# Design review: a minibinder against a Bacteroidota DUF4440 domain-containing protein

The starting design is an 89-residue helical minibinder that rests its first and third helices against a DUF4440 domain-containing protein from Bacteroidota.

Target sequence: METNFNAEEQRVYSTIETMVNAFQKKDISGVLATYEENAIVMFEPQKPISGKENLRIAFKQFSEMNPTFTFSRHEIYISGDIATHIAPWTMTGNMPDGALIEQCGLSVAVLRKQADGNWLMIQDNPSGQFSMGI

Starting design: SLLVDFLFFIAKQNYLNIIQEAKKLGSKVYKYFKKKAEKIIEKAFKKYEEYVEENEEDEDEEALLKIISKLLKELRKLQKLLKKVRKKL

This is the structural model for those sequences.
């Protein structure tokens, strides 16, 4: 579905889109460029990882699944220099022997506006639905 | 490894999805698919336990990925069966 965003919401969305596209291309440096230096990512629920080198290792490993993401919608809420991005997603990928990997979740990300006007992620939780027990 | 841990998490989520979808189709369907899914999980954990006992402190990622791959394949077969049952109802 297309989303109708104002100019600032589009900038927030652009950061998310850049990260997902970079990840799918295995451009790990491009992925890391969408996060602040001290950002945290919860690849698994309740297990935050921080630090660009730790994130590089994690994203490189996860890229081995050859993931493709589909988002059904994007919600963006901006208050001052803080934004929240909320998006249901599905993912397909493959094990090394070709076995299909399928997963879904609710992405909840927090972004901060930078001095140059761009937005970077500071917290990224792809399993926001976890607290609901689903 | 982070990848191995994450893939076990994915398998658990696939298992839970089967349970939730089966629950929507009634208690008999739920009980049948829950029992089948639990057996699949138990087999995978038994193989994982055997691996851990034989390979203390040394992680062979290839061996763990084979366990996970079989687990995901079995859960996918069960998921396909559930979809067929749903269409007939």

All structures here are computer models, and all effects on binding are predicted from them, not measured.

On helix 1, binder L2, L3, F6 and L7 cover a largely nonpolar surface that includes target I49, F62 and M65. Binder F9 meets target P45, and binder I10 meets target I101 and Q103. On helix 3, binder L65, I68, S69 and L72 gather around target M95, while binder K73 and R76 form salt bridges with target D97 and E102. Binder D5 and E61 lie near like charges, target E44 and E64 respectively.

## L2Y

The L2Y variant is predicted to bind the target better than the starting design. Near the beginning of helix 1, the leucine touches target I49 and A58 and makes a backbone hydrogen bond to target Q61. Tyrosine keeps all of this and also lies against target I57, Q61 and F62. The larger ring probably fills this mostly nonpolar site more completely. L2Y is carried forward.

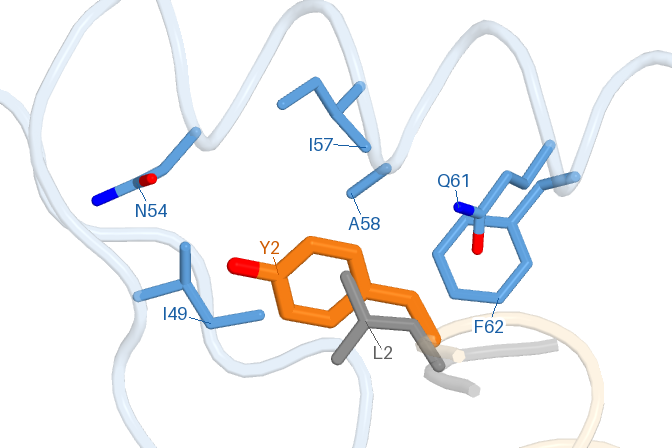
L2Y, with the old side chain in gray, the new one in orange, and target I49, N54, I57, A58, Q61 and F62 in blue. Throughout, dashed lines are the polar contacts of just the one model drawn; the text follows the consensus of the predictions, so the two can differ.

## F6N and I10L

Relative to the best design so far, F6N with I10L weakens the predicted association. Asparagine at binder position 6 stays against target F62, but loses target M65 and trades a backbone hydrogen bond with target E44 for a bond to the backbone of target F43. Leucine at position 10 keeps target Q103 but loses I101, and binder L72 parts from target M95. Placing an amide among nonpolar groups may be costly, as may reshaping position 10, but the effects cannot be separated. Neither change is kept.

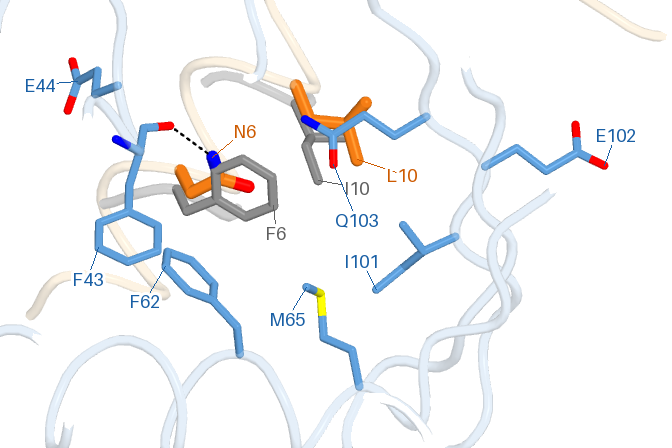
F6N and I10L beside target F43, E44, F62, M65, I101 and Q103.

## L65A and I68M

For L65A with I68M, the computed verdict is a loss. On helix 3, binder L65 touches target M95 and P96, whereas alanine reaches only P96. Methionine at position 68 only grazes target M95, where isoleucine sits snugly. Binder K73 also leaves target A99, and binder E61 moves away from target E64. Looser enclosure of the target methionine is a likely cause, and both changes are dropped.

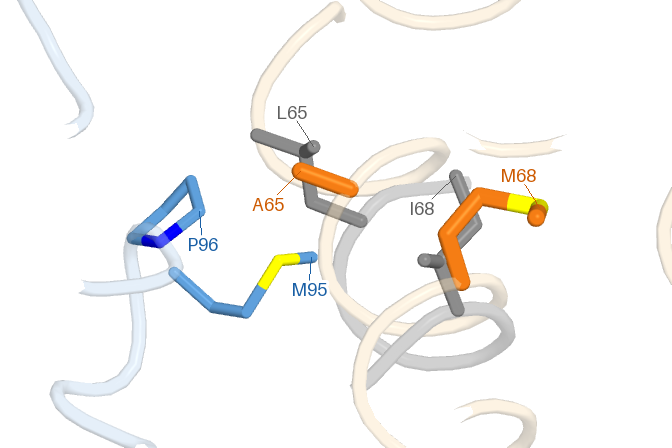
L65A and I68M beside target M95 and P96.

## Q13N

With Q13N, predicted binding holds steady against the best design so far. The glutamine on helix 1 brushes target Q103 and I134, and the shorter asparagine settles against Q103. Keeping the amide while shifting a light contact seems to matter little. Binder Q13 stays.

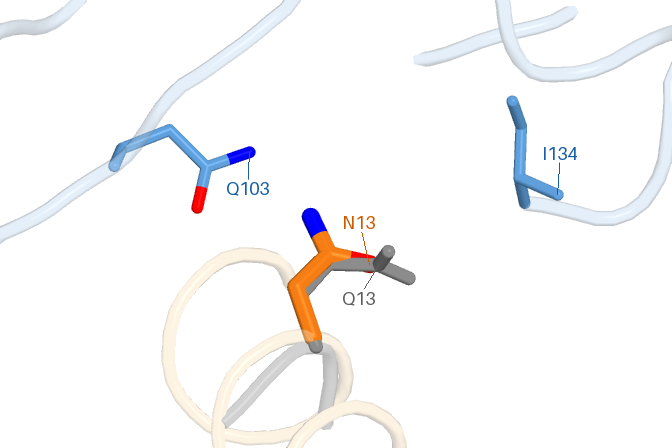
Q13N near target Q103 and I134.

## L16K and N17R

The variant with L16K and N17R is modelled as a better binder than the best design so far. Neither original residue, farther along helix 1, has a lasting contact with the target. The lysine now lies against target G133, while the arginine hydrogen-bonds to target Q103 and the backbone of C104. Binder F9 also gains target F130. Long side chains with polar tips plausibly extend the interface, though the credit belongs to the pair. Both are carried forward.

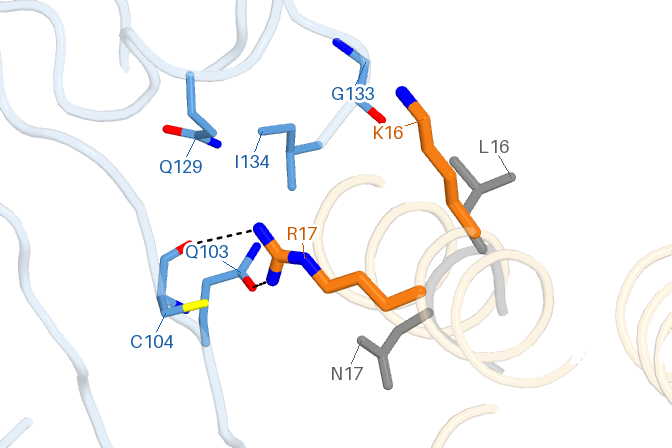
L16K and N17R with target Q103, C104, Q129, G133 and I134.

## I68L

Compared with the best design so far, I68L leaves the predicted association about the same. Leucine makes only glancing contact with target M95, where isoleucine fits closely, and binder L3 loses its packing against target Q61 and F62. The contacts do not explain why these losses cost so little. Binder I68 stays.

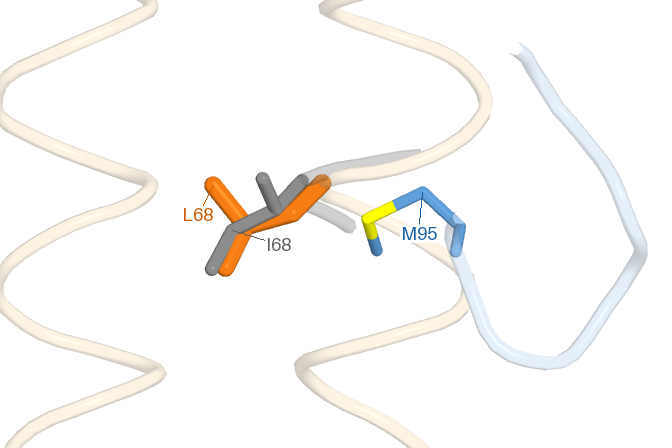
I68L next to target M95.

## S1G

The computed verdict on S1G is neutral. Serine and glycine at the binder's N-terminus both just skim target Q61, so the hydroxyl probably contributes little. The change is not adopted.

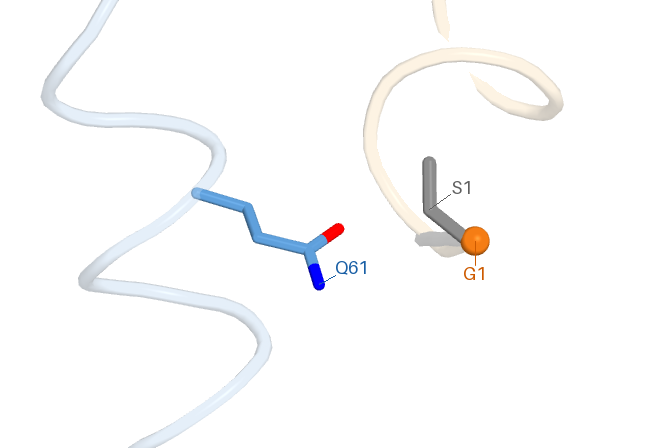
S1G near target Q61.

## Q20N

With Q20N, expected binding stays level with the best design so far. Either amide at this helix 1 position hydrogen-bonds to the backbone of target G133, so the shorter reach appears sufficient without adding anything. Binder Q20 is retained.

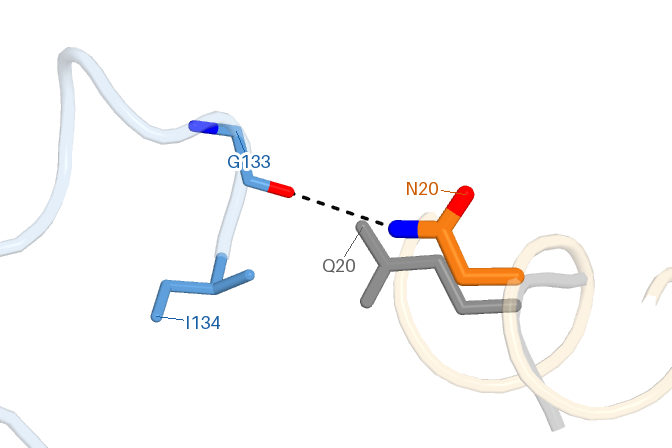
Q20N beside target G133 and I134.

## D5Y and F6N

The variant with D5Y and F6N is predicted to be a worse binder than the best design so far. Tyrosine removes the negative charge near target E44 but hardly engages that residue. Asparagine again bonds to the backbone of target F43 and keeps F62, while giving up M65 and the bond to E44. Binder L7 picks up target M65, and binder Q13 replaces R17 in bonding to target Q103. Both variants containing F6N fare worse, which casts suspicion on the asparagine without isolating it. The pair is discarded.

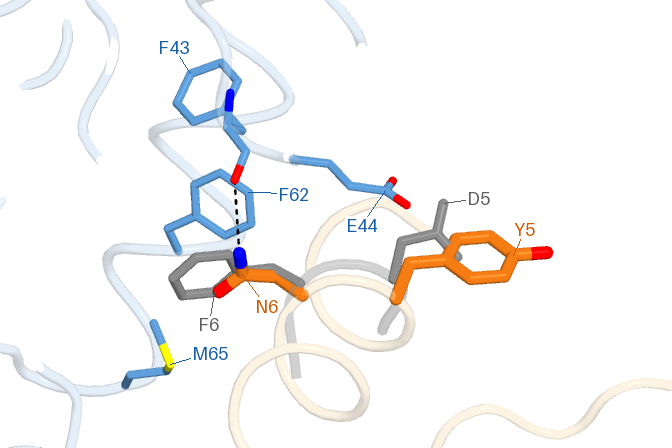
D5Y and F6N with target F43, E44, F62 and M65.

## F9Y and R76Q

Relative to the best design so far, F9Y with R76Q makes little difference to the modelled association. The ring at binder position 9 keeps target P45 and exchanges F130 for E44. On helix 3, glutamine replaces the arginine's salt bridge to target E102 and its contact with L100 by a hydrogen bond to the L100 backbone. Each change may be tolerated, or one may offset the other. Neither is kept.

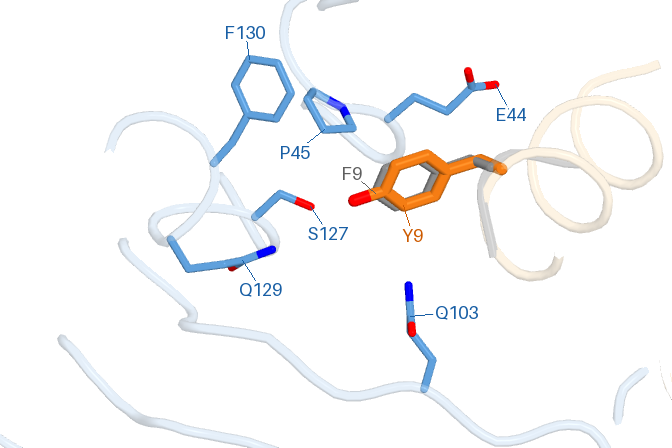
F9Y among target E44, P45, Q103, S127, Q129 and F130.

## D5E

For D5E, the predicted result is a draw. Glutamate is longer than aspartate but still leaves a negative charge close to target E44, so any repulsion presumably persists. Elsewhere, binder F6 gains target F43 while binder F9 loses target F130. Binder D5 stays.

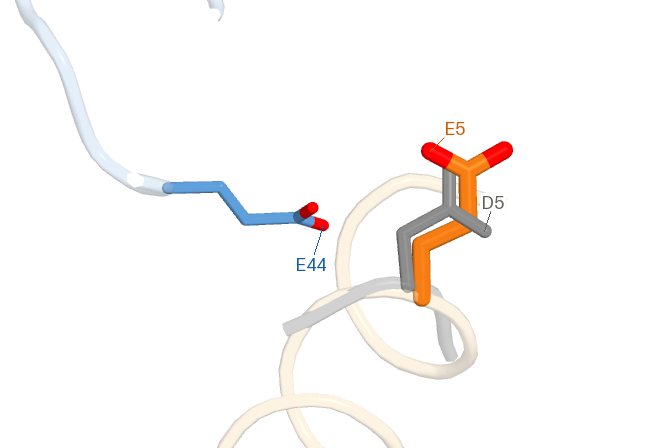
D5E next to target E44.

## S1H

With S1H, computed binding is essentially unchanged from the best design so far. Histidine, like serine, makes only faint contact with target Q61. Together with the glycine result, this suggests that the binder's first residue lies outside the working interface. The serine remains.

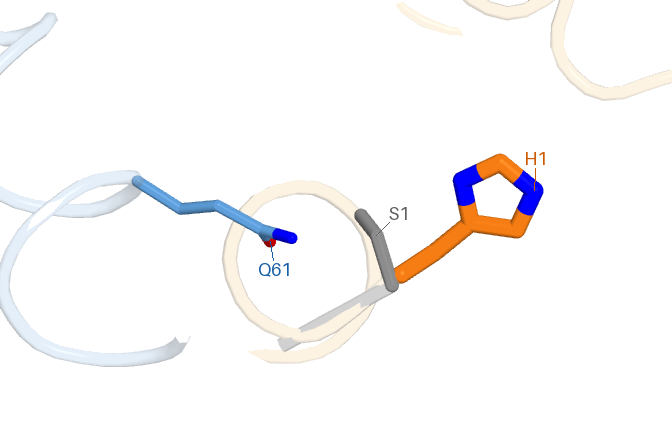
S1H near target Q61.

## Q79K

The Q79K variant is expected to bind the target better than the best design so far. The glutamine on helix 3 has no persistent partner on the target, whereas lysine forms a salt bridge with target E102. Binder F6 also gains contact with target F43. The likely benefit is extra positive charge at a carboxylate already within reach of binder R76. Q79K is carried forward.

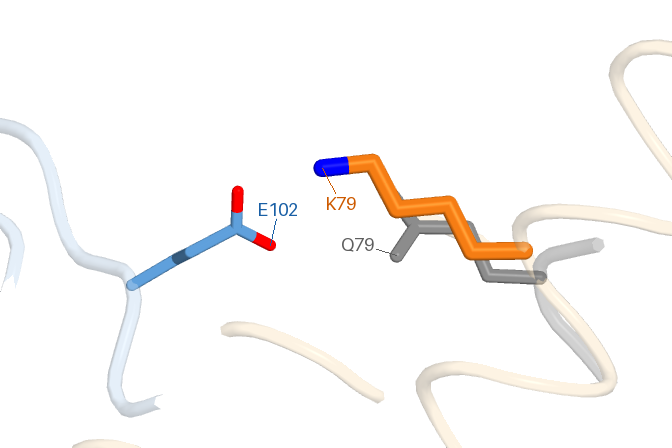
Q79K beside target E102.

## F9M and R17Y

Against the best design so far, F9M with R17Y greatly weakens the predicted association. Methionine keeps target P45 but shifts from F130 to E44. Tyrosine at position 17 finds no stable contact, so the arginine's hydrogen bonds to target Q103 and C104 disappear. Binder F6 exchanges target F43 for M91, binder I10 loses target I101, and binder L72 loses target M95, although binder Q13 gains a bond to target Q103. Losing the arginine's bonds and losing the ring at position 9 may both contribute. Neither change is kept.

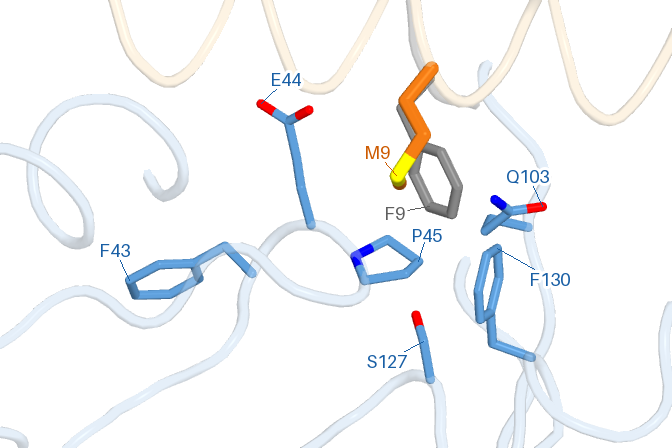
F9M among target F43, E44, P45, Q103, S127 and F130.

## F9L

The computed verdict on F9L is a loss. Leucine touches target E44 and P45, where phenylalanine spans P45 and F130. Binder Q13 gains a bond to target Q103, but binder F6, I10 and K79 lose target F43, I101 and E102 respectively. Earlier variants give up target F130 without penalty, so that contact alone is an unlikely explanation. A flat ring here may instead help seat the whole binder. Binder F9 stays.

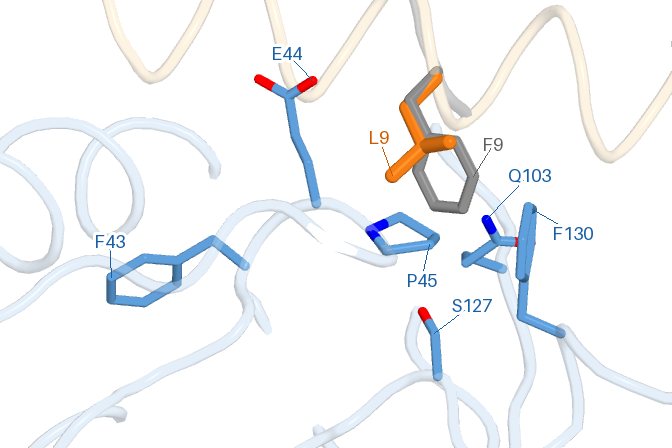
F9L among target F43, E44, P45, Q103, S127 and F130.

## F6G and Y15A

With F6G and Y15A, predicted binding improves over the best design so far. Phenylalanine at binder position 6 lies against target F43, F62 and M65, while glycine only brushes target E44 and F62. Binder L7 gains target M65, and neither residue at binder position 15 holds a target contact. The contacts do not readily explain the gain. Removing bulk might let helix 1 settle differently without introducing a polar side chain, although glycine usually destabilizes helices. Both changes are carried forward, with neither credited alone.

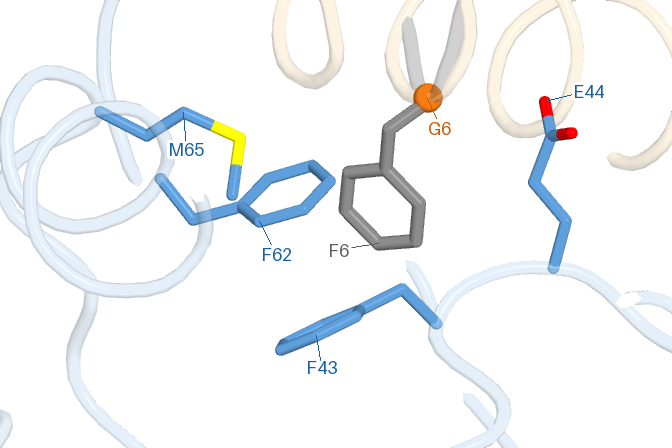
F6G beside target F43, E44, F62 and M65.

## F9Y and I10Q

The variant with F9Y and I10Q is modelled as a far worse binder than the best design so far. Tyrosine preserves the contacts with target P45 and F130, while glutamine keeps target Q103 but loses I101. Binder L7 also loses target M65, and binder K16 loses both its packing and its hydrogen bond at target G133. Since F9Y appears earlier in a neutral pair, the polar residue at position 10 is the stronger suspect, though it is not tested alone. Both changes are dropped.

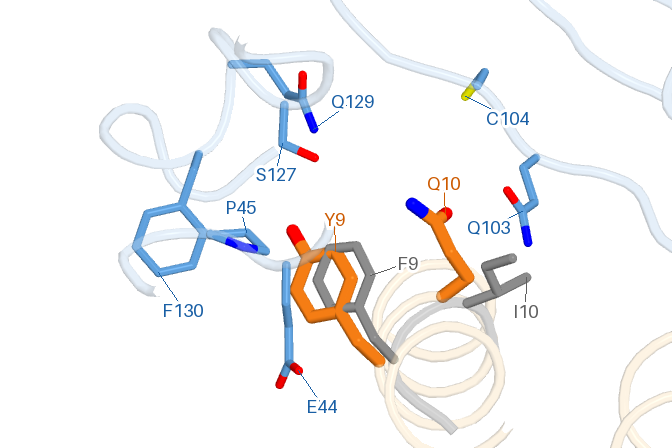
F9Y and I10Q with target E44, P45, Q103, C104 and F130.

## Y2S and S69V

Relative to the best design so far, Y2S with S69V sharply weakens the predicted association. Serine at position 2 merely skims target A58, Q61 and F62, and loses I49, I57 and the backbone bond to Q61. On helix 3, valine touches target M95 and D97 but lacks the hydroxyl to hydrogen-bond with D97. Binder L3 also loses its backbone bond to target Q61, and binder R76 its salt bridge to target E102. Emptying the tyrosine's site probably matters, given the gain from L2Y, but the valine may share the blame. Neither change is kept.

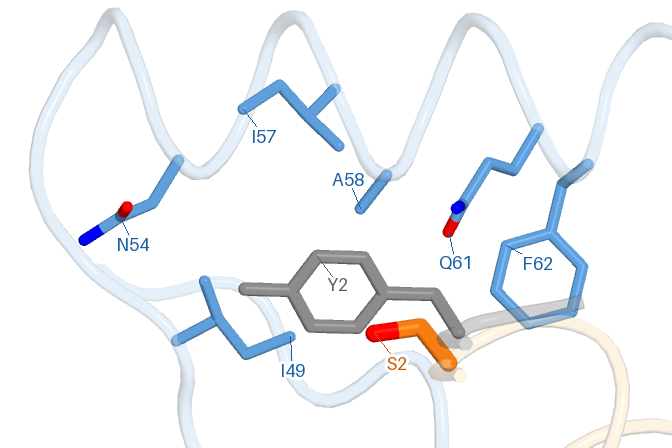
Y2S among target I49, N54, I57, A58, Q61 and F62.

## The design with L2Y, F6G, Y15A, L16K, N17R and Q79K

The best design overall carries these six changes. It is predicted to bind far better than the starting design, and its interface is modelled with confidence.

Final design: SYLVDGLFFIAKQNAKRIIQEAKKLGSKVYKYFKKKAEKIIEKAFKKYEEYVEENEEDEDEEALLKIISKLLKELRKLKKLLKKVRKKL

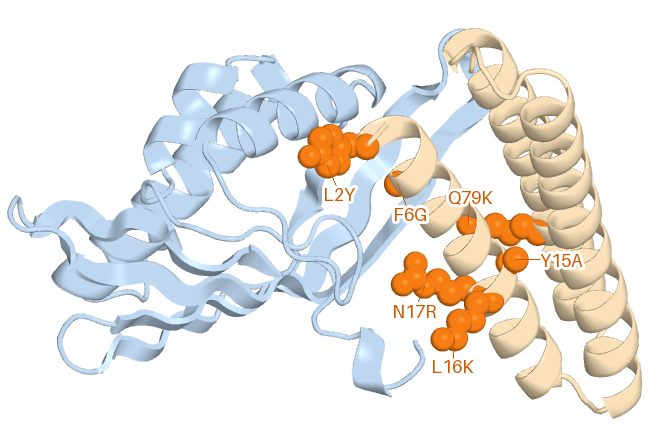
The whole final complex, with the target in pale blue, the binder in pale orange, and the side chains that differ from the start as orange spheres.

## What the predictions favor for this target

On helix 1, the predictions favor a large aromatic residue at binder position 2, between target I49 and the helix bearing I57 to F62. They also favor phenylalanine over leucine at position 9, against target P45. Single changes support both preferences. Binder L3, L7 and I10 supply the nonpolar surface facing target M65 and I101, while position 6 can be glycine, at least alongside Y15A. Farther along, binder K16 and R17 are favored as a pair, offering long hydrogen-bond donors to target G133, Q103 and C104.

On helix 3, the favored arrangement surrounds target M95 with bulky aliphatic residues at binder positions 65, 68 and 72. Binder S69 and K73 give target D97 a hydrogen bond and a countercharge, and binder R76 and K79 pair with target E102. The lysine at position 79 has the most direct support.

The predictions argue against leucine at binder position 9. On the less certain evidence of paired changes, they also disfavor serine at 2, asparagine at 6, glutamine at 10, alanine at 65, and replacements that remove the hydrogen bonds at 17 or 69. The swaps tried at binder positions 1, 13 and 20, like D5E and I68L, offer no predicted gain.